# Side-chain replacements in a nanobody against an acyl carrier protein

The target is an acyl carrier protein from Verrucomicrobiota: MPDSRLPRLQRIFRDVLDEPSLQLAEDFSTAAHPEWDSVVMVQIVLAVEQEFGCELEMAQVAEIKSVADILRCLP

The starting binder is a nanobody (VHH): QVQLVESGGGLVQPGRSLRLSCAASGYTISGALVAWYRQAPGKQRELVASIITEVRTEYADSVKGRFTISRDNGKNTVYLQMNSLKPEDTAVYYCNVINNDYWGQGTQVTVSS

The two are predicted to dock like this:
């Protein structure tokens, strides 16, 4: 089974990117998706923190290159 | 075409202050994650300060209380105010827009008696 947190991230990405049909996978990456820029990253990080009740450090955020990286930062 | 231009570096005595600027063109930095890094000779580049929102900033322990990152969205510019400079602050300072891989050319800061 895929990571059970992936549907929650998908909702966040759909909302932030304004792409309601987006199918999010763990390998969804910043390299392959230039629309995932610095401004979008800030919006995703803030939404992730609210959704999962956590606080990400900026050193961690600077290393995020894919959805898999986000999952590794979550509790 | 995105450009980041750092300025404000120089040679100063310990205890003095400098203000670095990172002026952006071709990309609006309002709402972006912007960071200052520094790299001393023979050392790895280290994160010094970052700004996510006007009220959310982070600093390396070695600069807390001495350095302040800020942003002027009207000038599309990020600043690093560096107070109480020490010789160990000597490095090339770079600004970076995180997740866009945009880097400036760097500005040299040298703190020496």
């Amino acid at each position: 089974m895929p990571d059970s947190r992936l549907p929650r991230l998908q909702r966040i990405f759909r909302d932030v990117l304004d792409e309601p049909s987006l199918q999010l996978a763990e390998d969804f990456s910043t390299a392959a998706h230039p629309e995932w820029d610095s401004v979008v990253m800030v919006q995703i990080v803030l939404a992730v923190e609210q959704e999962f009740g956590c606080e990400l450090e900026m050193a961690q955020v600077a290393e995020i290159k894919s959805v898999a990286d986000i999952l590794r930062c979550l509790p | 075409q995105v450009q980041l231009v750092e300025s404000g570096g120089g040679l100063v005595q310990p205890g003095r202050s400098l203000r670095l600027s990172c002026a952006a063109s071709g990309y609006t930095i309002s709402g972006a994650l912007v960071a200052w890094y520094r790299q001393a000779p023979g050392k790895q580049r280290e994160l010094v300060a970052s700004i996510i929102t006007e009220v959310r900033t982070e600093y390396a322990d070695s600069v807390k209380g001495r350095f302040t990152i800020s942003r002027d969205n009207g000038k599309n510019t990020v600043y690093l105010q560096m107070n109480s400079l020490k010789p160990e602050d000597t490095a090339v300072y770079y600004c970076n827009v995180i997740n866009n891989d945009y880097w400036g050319q760097g500005t040299q800061v040298t703190v020496s008696s």

Residues are numbered sequentially along each chain, without an antibody numbering scheme. Every structure and outcome here is computed, so each statement about binding is a prediction from a modelled interface and not a measurement.

The site on the target is mostly helical. Val39, Met41, Val42, Val45, Leu46, Met58, Ala59, Val61 and Ala62 provide nonpolar surface. Polar groups come from Ser38, Thr30 and the acidic Asp37, Glu49, Glu55 and Glu57.

The nanobody's CDR1 contacts target Asp37 through Tyr27, and target Ser38, Met58 and Val61 through Leu33. In CDR2, Ser50, Ile52 and Glu58 gather around target Met58, while Arg56 pairs with target Glu49. CDR3 residues Ile98, Asn99 and Asn100 hydrogen-bond to the target's Trp36 to Ser38 stretch, and framework Leu47 rests on target Ala59.

Each mutant is made from, and compared with, the best design so far, called the reference. Replacements are always in the binder and carry forward only if the mutant becomes the reference.

## 1. Ser50 to Trp and Asn99 to Asp

The modelled interface deteriorates sharply. No reliable pose emerges, so any explanation rests on the old contacts. Ser50 lies against target Met58, where tryptophan may be too large. Asn99 touches target Asp37, which could repel an aspartate.

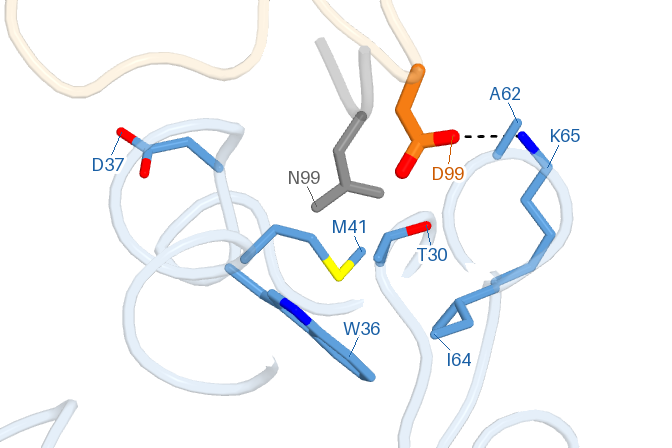
Asn99 to Asp near target Trp36, Asp37 and Met41, with the old side chain gray, the new one orange and target residues blue. In every panel, a dashed line is a polar contact in that particular model; the text goes by what most predictions agree on, which may be fewer bonds.

## 2. Leu33 to Pro and Val97 to Lys

By the model, this mutant is far less likely to bind, and it cannot be placed with confidence. Leu33 hydrogen-bonds to target Ser38 through its backbone, and proline, lacking an amide hydrogen, may disrupt that arrangement. Lysine also introduces a long, charged side chain where Val97 only grazes target Ser38.

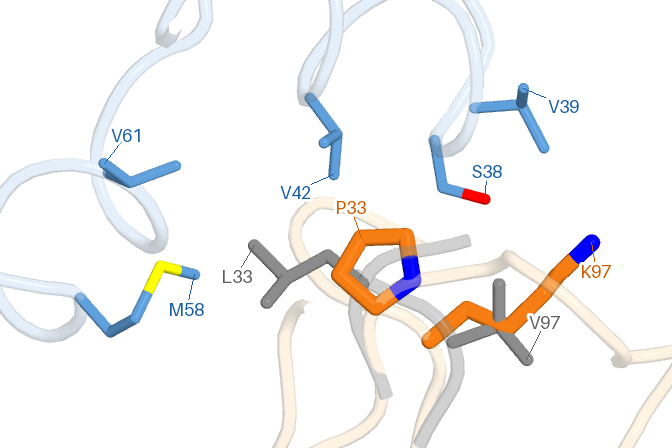
Leu33 to Pro and Val97 to Lys beside target Ser38, Met58 and Val61.

## 3. Gly31 to Tyr and Ile98 to Tyr

The result is inferior by the score. Tyr31 settles against target Val39. Tyr98 reaches target Met41 and the Ile64 backbone, but gives up isoleucine's backbone bond to target Ser38. Its neighbour Asn99 loses its bonds to target Trp36 and Asp37, suggesting that the added bulk displaces CDR3.

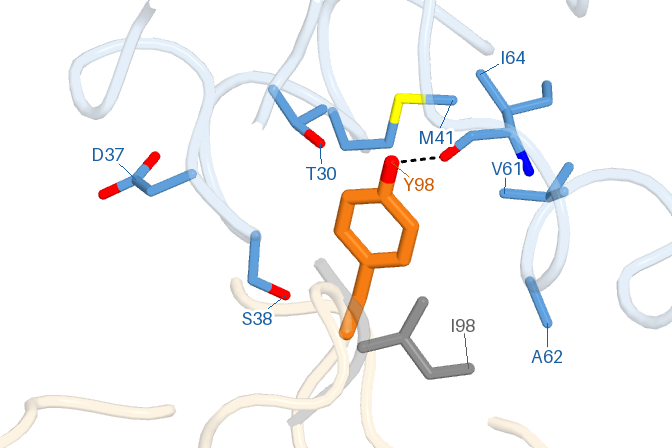
Ile98 to Tyr among target Ser38, Met41, Ala62 and Ile64.

## 4. Leu33 to Trp and Asn99 to Tyr

The modelled interface deteriorates. Trp33 keeps leucine's contacts and adds target Ala62, while Tyr99 leaves target Thr30, Trp36 and Asp37 for the surface around Val61 and Ala62. Binder Glu58 loses its bond to the target Met58 backbone, and Leu47 and Ser50 lose contact. Two rings on the same patch may be prying the binder away.

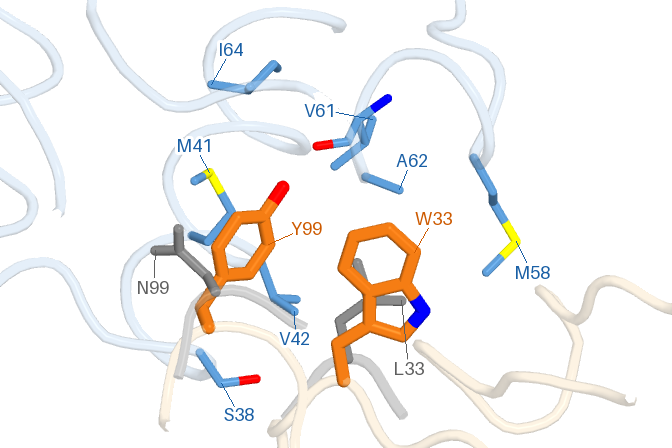
Asn99 to Tyr and Leu33 to Trp near target Met41, Val61 and Ala62.

## 5. Thr28 to Asp and Glu58 to Tyr

This pair makes binding less likely in the model. Position 28 is peripheral, with aspartate just brushing target Val39. Tyr58 still leans on target Met58, but loses glutamate's hydrogen bond to that residue's backbone and its contact with target Glu57. The missing bond is a plausible cost.

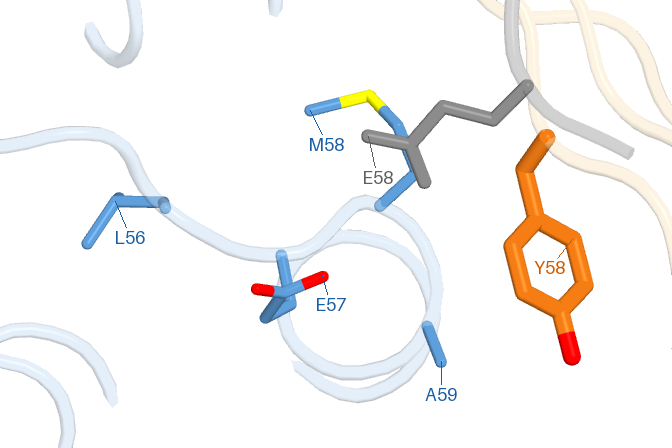
Glu58 to Tyr beside target Glu57, Met58 and Ala59.

## 6. Glu58 to Tyr and Val97 to Ala

By the score, the mutant is far inferior. Tyr58 covers target Met58 and Ala59, again without the backbone bond, and both Tyr27 and Asn99 lose bonds to target Asp37. Ala97 is as marginal a contact as valine, so if it deepens the loss, it may act indirectly through the shape of CDR3.

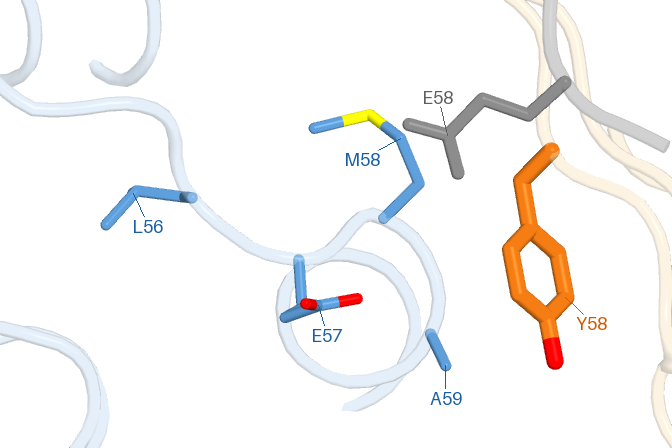
Glu58 to Tyr against target Met58 and Ala59.

## 7. Tyr27 to Gln and Glu58 to Leu

A steep deterioration of the modelled interface follows, leaving no trustworthy pose. Leucine cannot reproduce glutamate's bond to the target Met58 backbone, and glutamine may not reach target Asp37 as tyrosine does. Their separate shares in the loss are unknown.

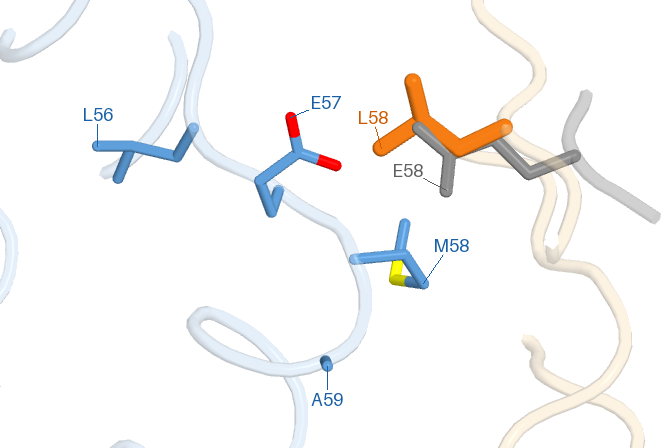
Glu58 to Leu near target Glu57, Met58 and Ala59.

## 8. Ile52 to Met and Glu58 to Phe

The score is essentially unchanged, and the starting design remains the reference. Met52 retains target Val42 and Met58 and extends to Val45, while Arg56 gains a salt bridge to target Glu55. Phe58 lies over target Met58 and Ala59 without a hydrogen bond, and Leu33 and Leu47 lose nonpolar contacts. Gains and losses may cancel.

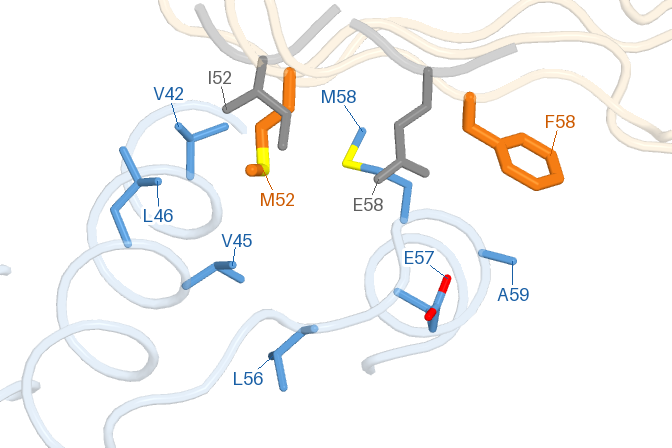
Ile52 to Met and Glu58 to Phe with target Val42, Val45, Met58 and Ala59.

## 9. Asn99 to Tyr and Asn100 to Tyr

The model rates this mutant less likely to bind. Tyr99 again turns from the target's Asp37 loop, this time toward Val61, Ala62 and Ile64. Tyr100 makes no lasting contact, whereas asparagine touches target Asp37 and bonds to the Ser38 backbone. The new contacts apparently do not repay leaving that loop.

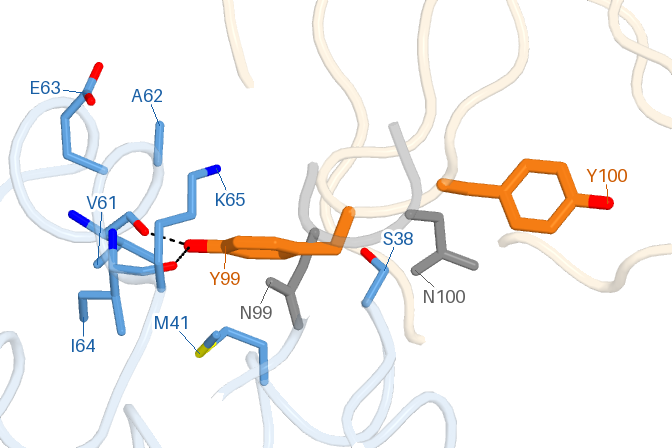
Asn99 to Tyr and Asn100 to Tyr near target Ser38, Met41, Ala62 and Ile64.

## 10. Gly31 to Ala and Leu33 to Asn

Here the modelled interface deteriorates. Ala31 gains contact with target Val39. Asn33 preserves the backbone bond to target Ser38 but loses leucine's packing against target Met58 and Val61, a surface that offers a polar amide little. Asn99 also slips from target Thr30, Trp36 and the Asp37 backbone.

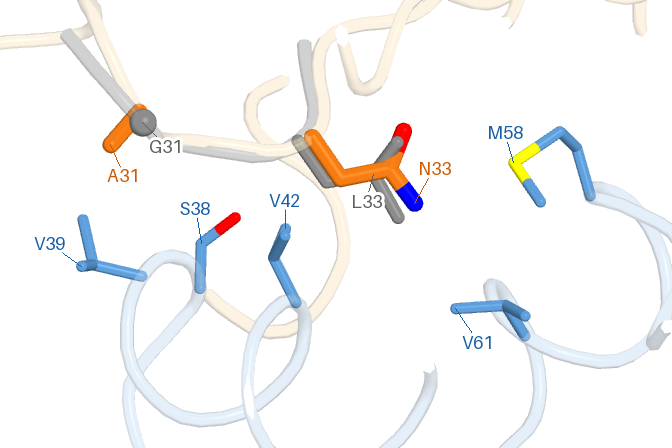
Leu33 to Asn and Gly31 to Ala beside target Ser38, Val39, Met58 and Val61.

## 11. Leu33 to Ser and Asn100 to Tyr

The combination is inferior by the score. Ser33 only skims target Val42 and Met58, and Tyr100 only skims target Ser38. Both positions lose their hydrogen bonds to that serine, so the binder probably gives up polar anchoring as well as nonpolar packing.

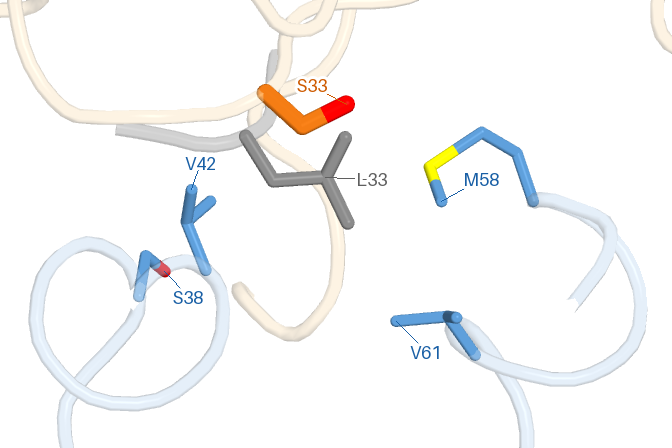
Leu33 to Ser facing target Ser38, Val42, Met58 and Val61.

## 12. Ser50 to Asp and Arg56 to Asn

Predicted binding becomes much less likely, and the model finds no dependable pose. Neutral, shorter asparagine cannot replace arginine's salt bridge to target Glu49, and aspartate puts a charge beside nonpolar target Met58. Both make the binder more negative against an already acidic site.

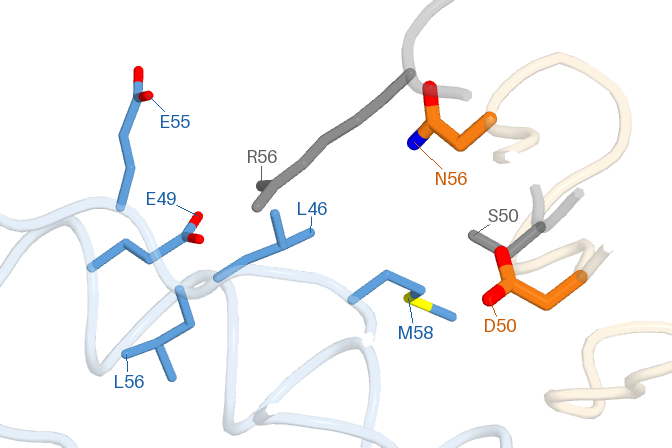
Arg56 to Asn and Ser50 to Asp near target Glu49, Glu55, Leu56 and Met58.

## 13. Ser50 to Leu and Ile52 to Met

The modelled interface improves, and this mutant becomes the reference. Leu50 offers target Met58 a larger nonpolar partner than serine does, and flexible Met52 extends beyond target Val42 and Met58 to Val45 and Leu46. Arg56 adds a salt bridge to target Glu55, and Glu58 adds a bond to the target Ala59 backbone.

These gains apparently outweigh the loss of Tyr27's bond to target Asp37 and Leu33's packing on target Met58 and Val61. Mutant 8 also contains Met52 and shows no net gain, so methionine cannot be given sole credit.

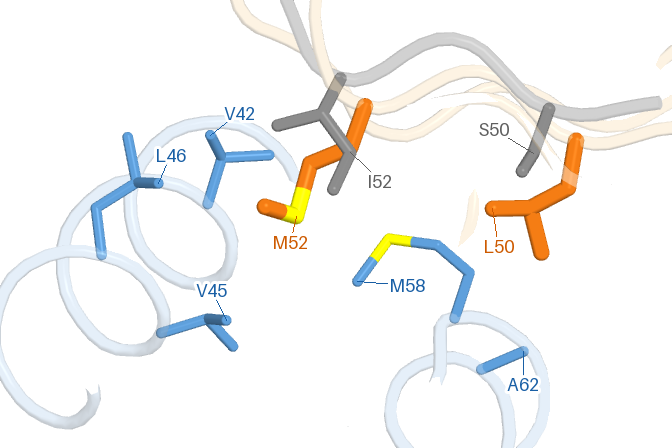
Ile52 to Met and Ser50 to Leu against target Val42, Val45, Leu46 and Met58.

## 14. Leu33 to Asn and Glu58 to Asn

Against the new reference, this mutant is inferior by the score. Asn33 keeps the backbone bond to target Ser38. Asn58 touches target Met58 but forms neither of glutamate's bonds to the Met58 and Ala59 backbone, perhaps because an amide is a weaker acceptor than a carboxylate. Met52 also loses target Leu46 and Met58.

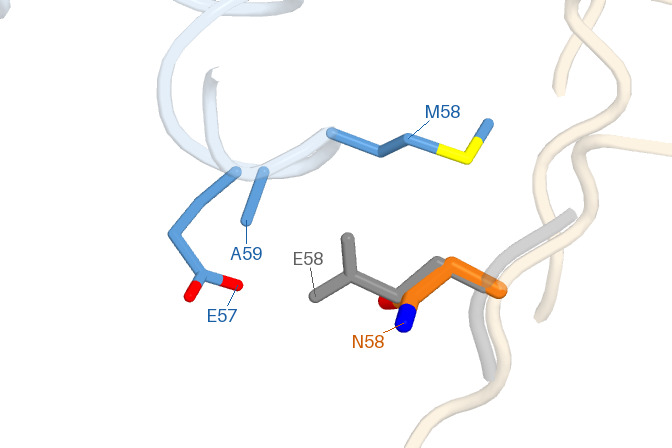
Glu58 to Asn beside target Glu57, Met58 and Ala59.

## 15. Tyr27 to Phe and Ser30 to Gly

The modelled interface holds about level, and neither replacement is kept. In this reference Tyr27 no longer bonds to target Asp37, so removing its hydroxyl probably costs little, although Phe27 has no persistent contact. Binder position 30 merely grazes target Val39 before and after.

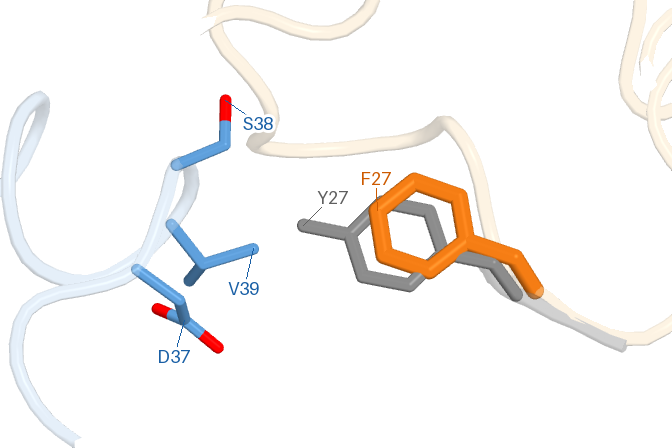
Tyr27 to Phe near target Asp37, Ser38 and Val39.

## 16. Met52 to Leu and Arg56 to Val

By the model, binding is far less likely. Leu52 keeps only target Val42, losing Val45, Leu46 and Met58. Val56 touches target Met58 but forfeits the salt bridges to target Glu49 and Glu55 and the bond to the Leu56 backbone. Both shorter side chains seem unable to reach their former partners.

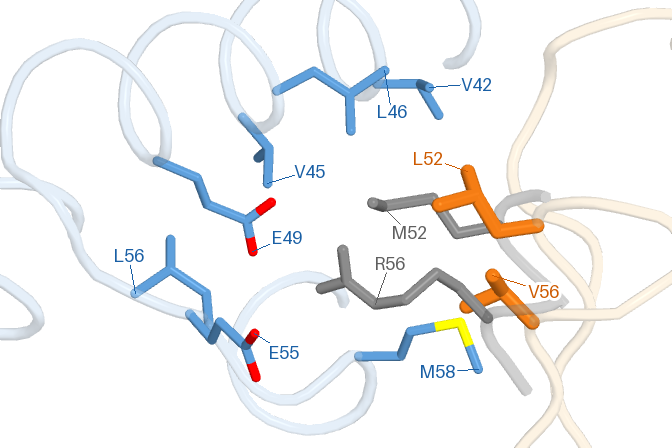
Met52 to Leu and Arg56 to Val with target Val42, Val45, Glu49 and Glu55.

## 17. Tyr27 to Trp and Leu50 to Glu

The modelled interface deteriorates markedly. Trp27 finds no stable partner. Glu50 still meets target Met58, but brings a charge to a nonpolar contact, close to the binder's own Glu58. That residue loses its bonds to the target Met58 and Ala59 backbone, which points to position 50 as the likelier cause.

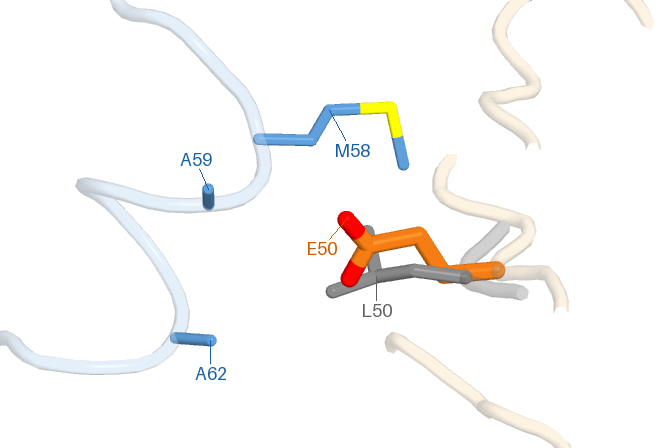
Leu50 to Glu beside target Met58, Ala59 and Ala62.

## 18. Ala32 to Val and Asn99 to Phe

This mutant is inferior to the reference by the score. Val32 presses more firmly on target Ser38 and Val39. Phe99, like tyrosine before it, leaves target Thr30, Trp36 and Asp37 for Val61 and Ala62. Ile98 loses its backbone bond to target Ser38, suggesting that the ring pulls CDR3 out of position.

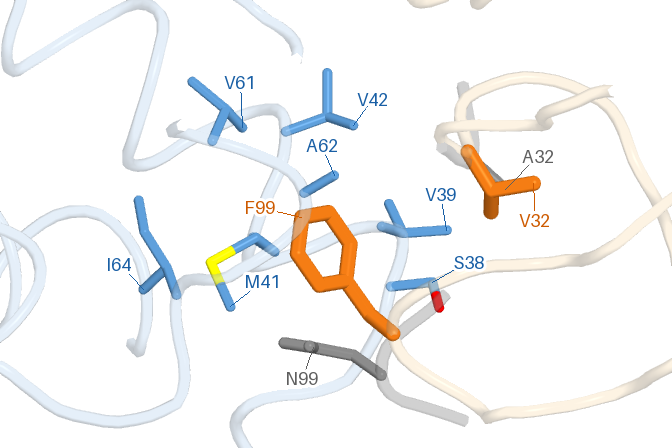
Asn99 to Phe and Ala32 to Val near target Ser38, Val39, Met41 and Ala62.

## 19. Glu58 to Asp and Asn99 to Val

The model finds this mutant more likely to bind, and it becomes the reference. Asp58 keeps a carboxylate bonded to the target Met58 backbone, though it lets go of Ala59. Val99 loses the bond to target Trp36 but, unlike the aromatic residues, stays against target Thr30, Asp37 and Met41 while adding Ser38.

Leu33 now reaches target Val42 and Val61, and Leu47 meets target Met58 as Met52 leaves it. The compact side chains may allow a closer fit, though their individual contributions are unresolved.

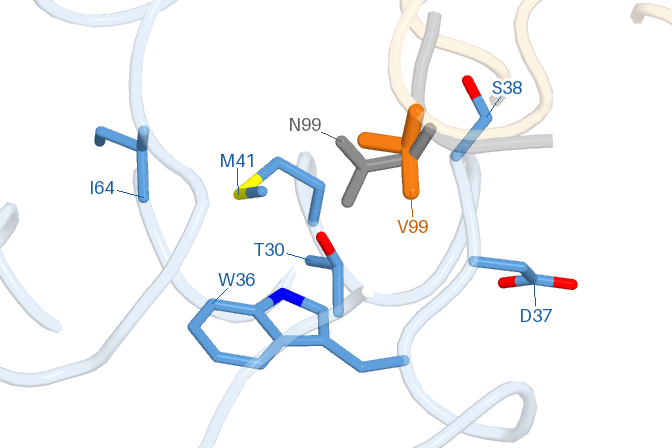
Asn99 to Val among target Thr30, Asp37, Ser38 and Met41.

## What the target wants from a binder

The best design overall is mutant 19, which carries Leu50, Met52, Asp58 and Val99. It is far superior to the start by the score, and its interface is predicted with confidence.

Its sequence is: QVQLVESGGGLVQPGRSLRLSCAASGYTISGALVAWYRQAPGKQRELVALIMTEVRTDYADSVKGRFTISRDNGKNTVYLQMNSLKPEDTAVYYCNVIVNDYWGQGTQVTVSS

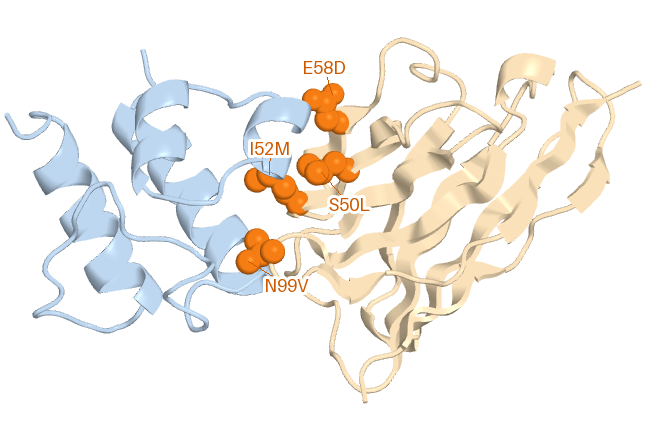
The whole final complex, with the target pale blue, the binder pale orange and side chains that differ from the start as orange spheres.

Because replacements come in pairs, preferences at single positions are inferences. The predictions favor medium-sized, nonpolar side chains over the target's helical patch. In the final model, Leu47 and Leu50 cover target Met58, Met52 lies on target Val45 and Val61, and Leu33 meets target Val42 and Val61.

Around that patch, they favor Arg56 for target Glu49 and Glu55, and a carboxylate at position 58 for the target Met58 backbone. Target Ser38 is held by the backbones of Leu33 and Ile98 and by Asn100, while a compact, uncharged residue at 99 fits beside target Thr30, Asp37 and Met41. Positions 27 and 30 appear to contribute little once Leu50 and Met52 are present.

The predictions disfavor aromatic rings at 98 to 100, acids or tryptophan at 50, polar residues, proline or tryptophan at 33, and removal of Arg56. Extra contacts tend not to help when they come at the expense of the binder's hold on the target's Asp37 and Ser38 region or its Met58 backbone.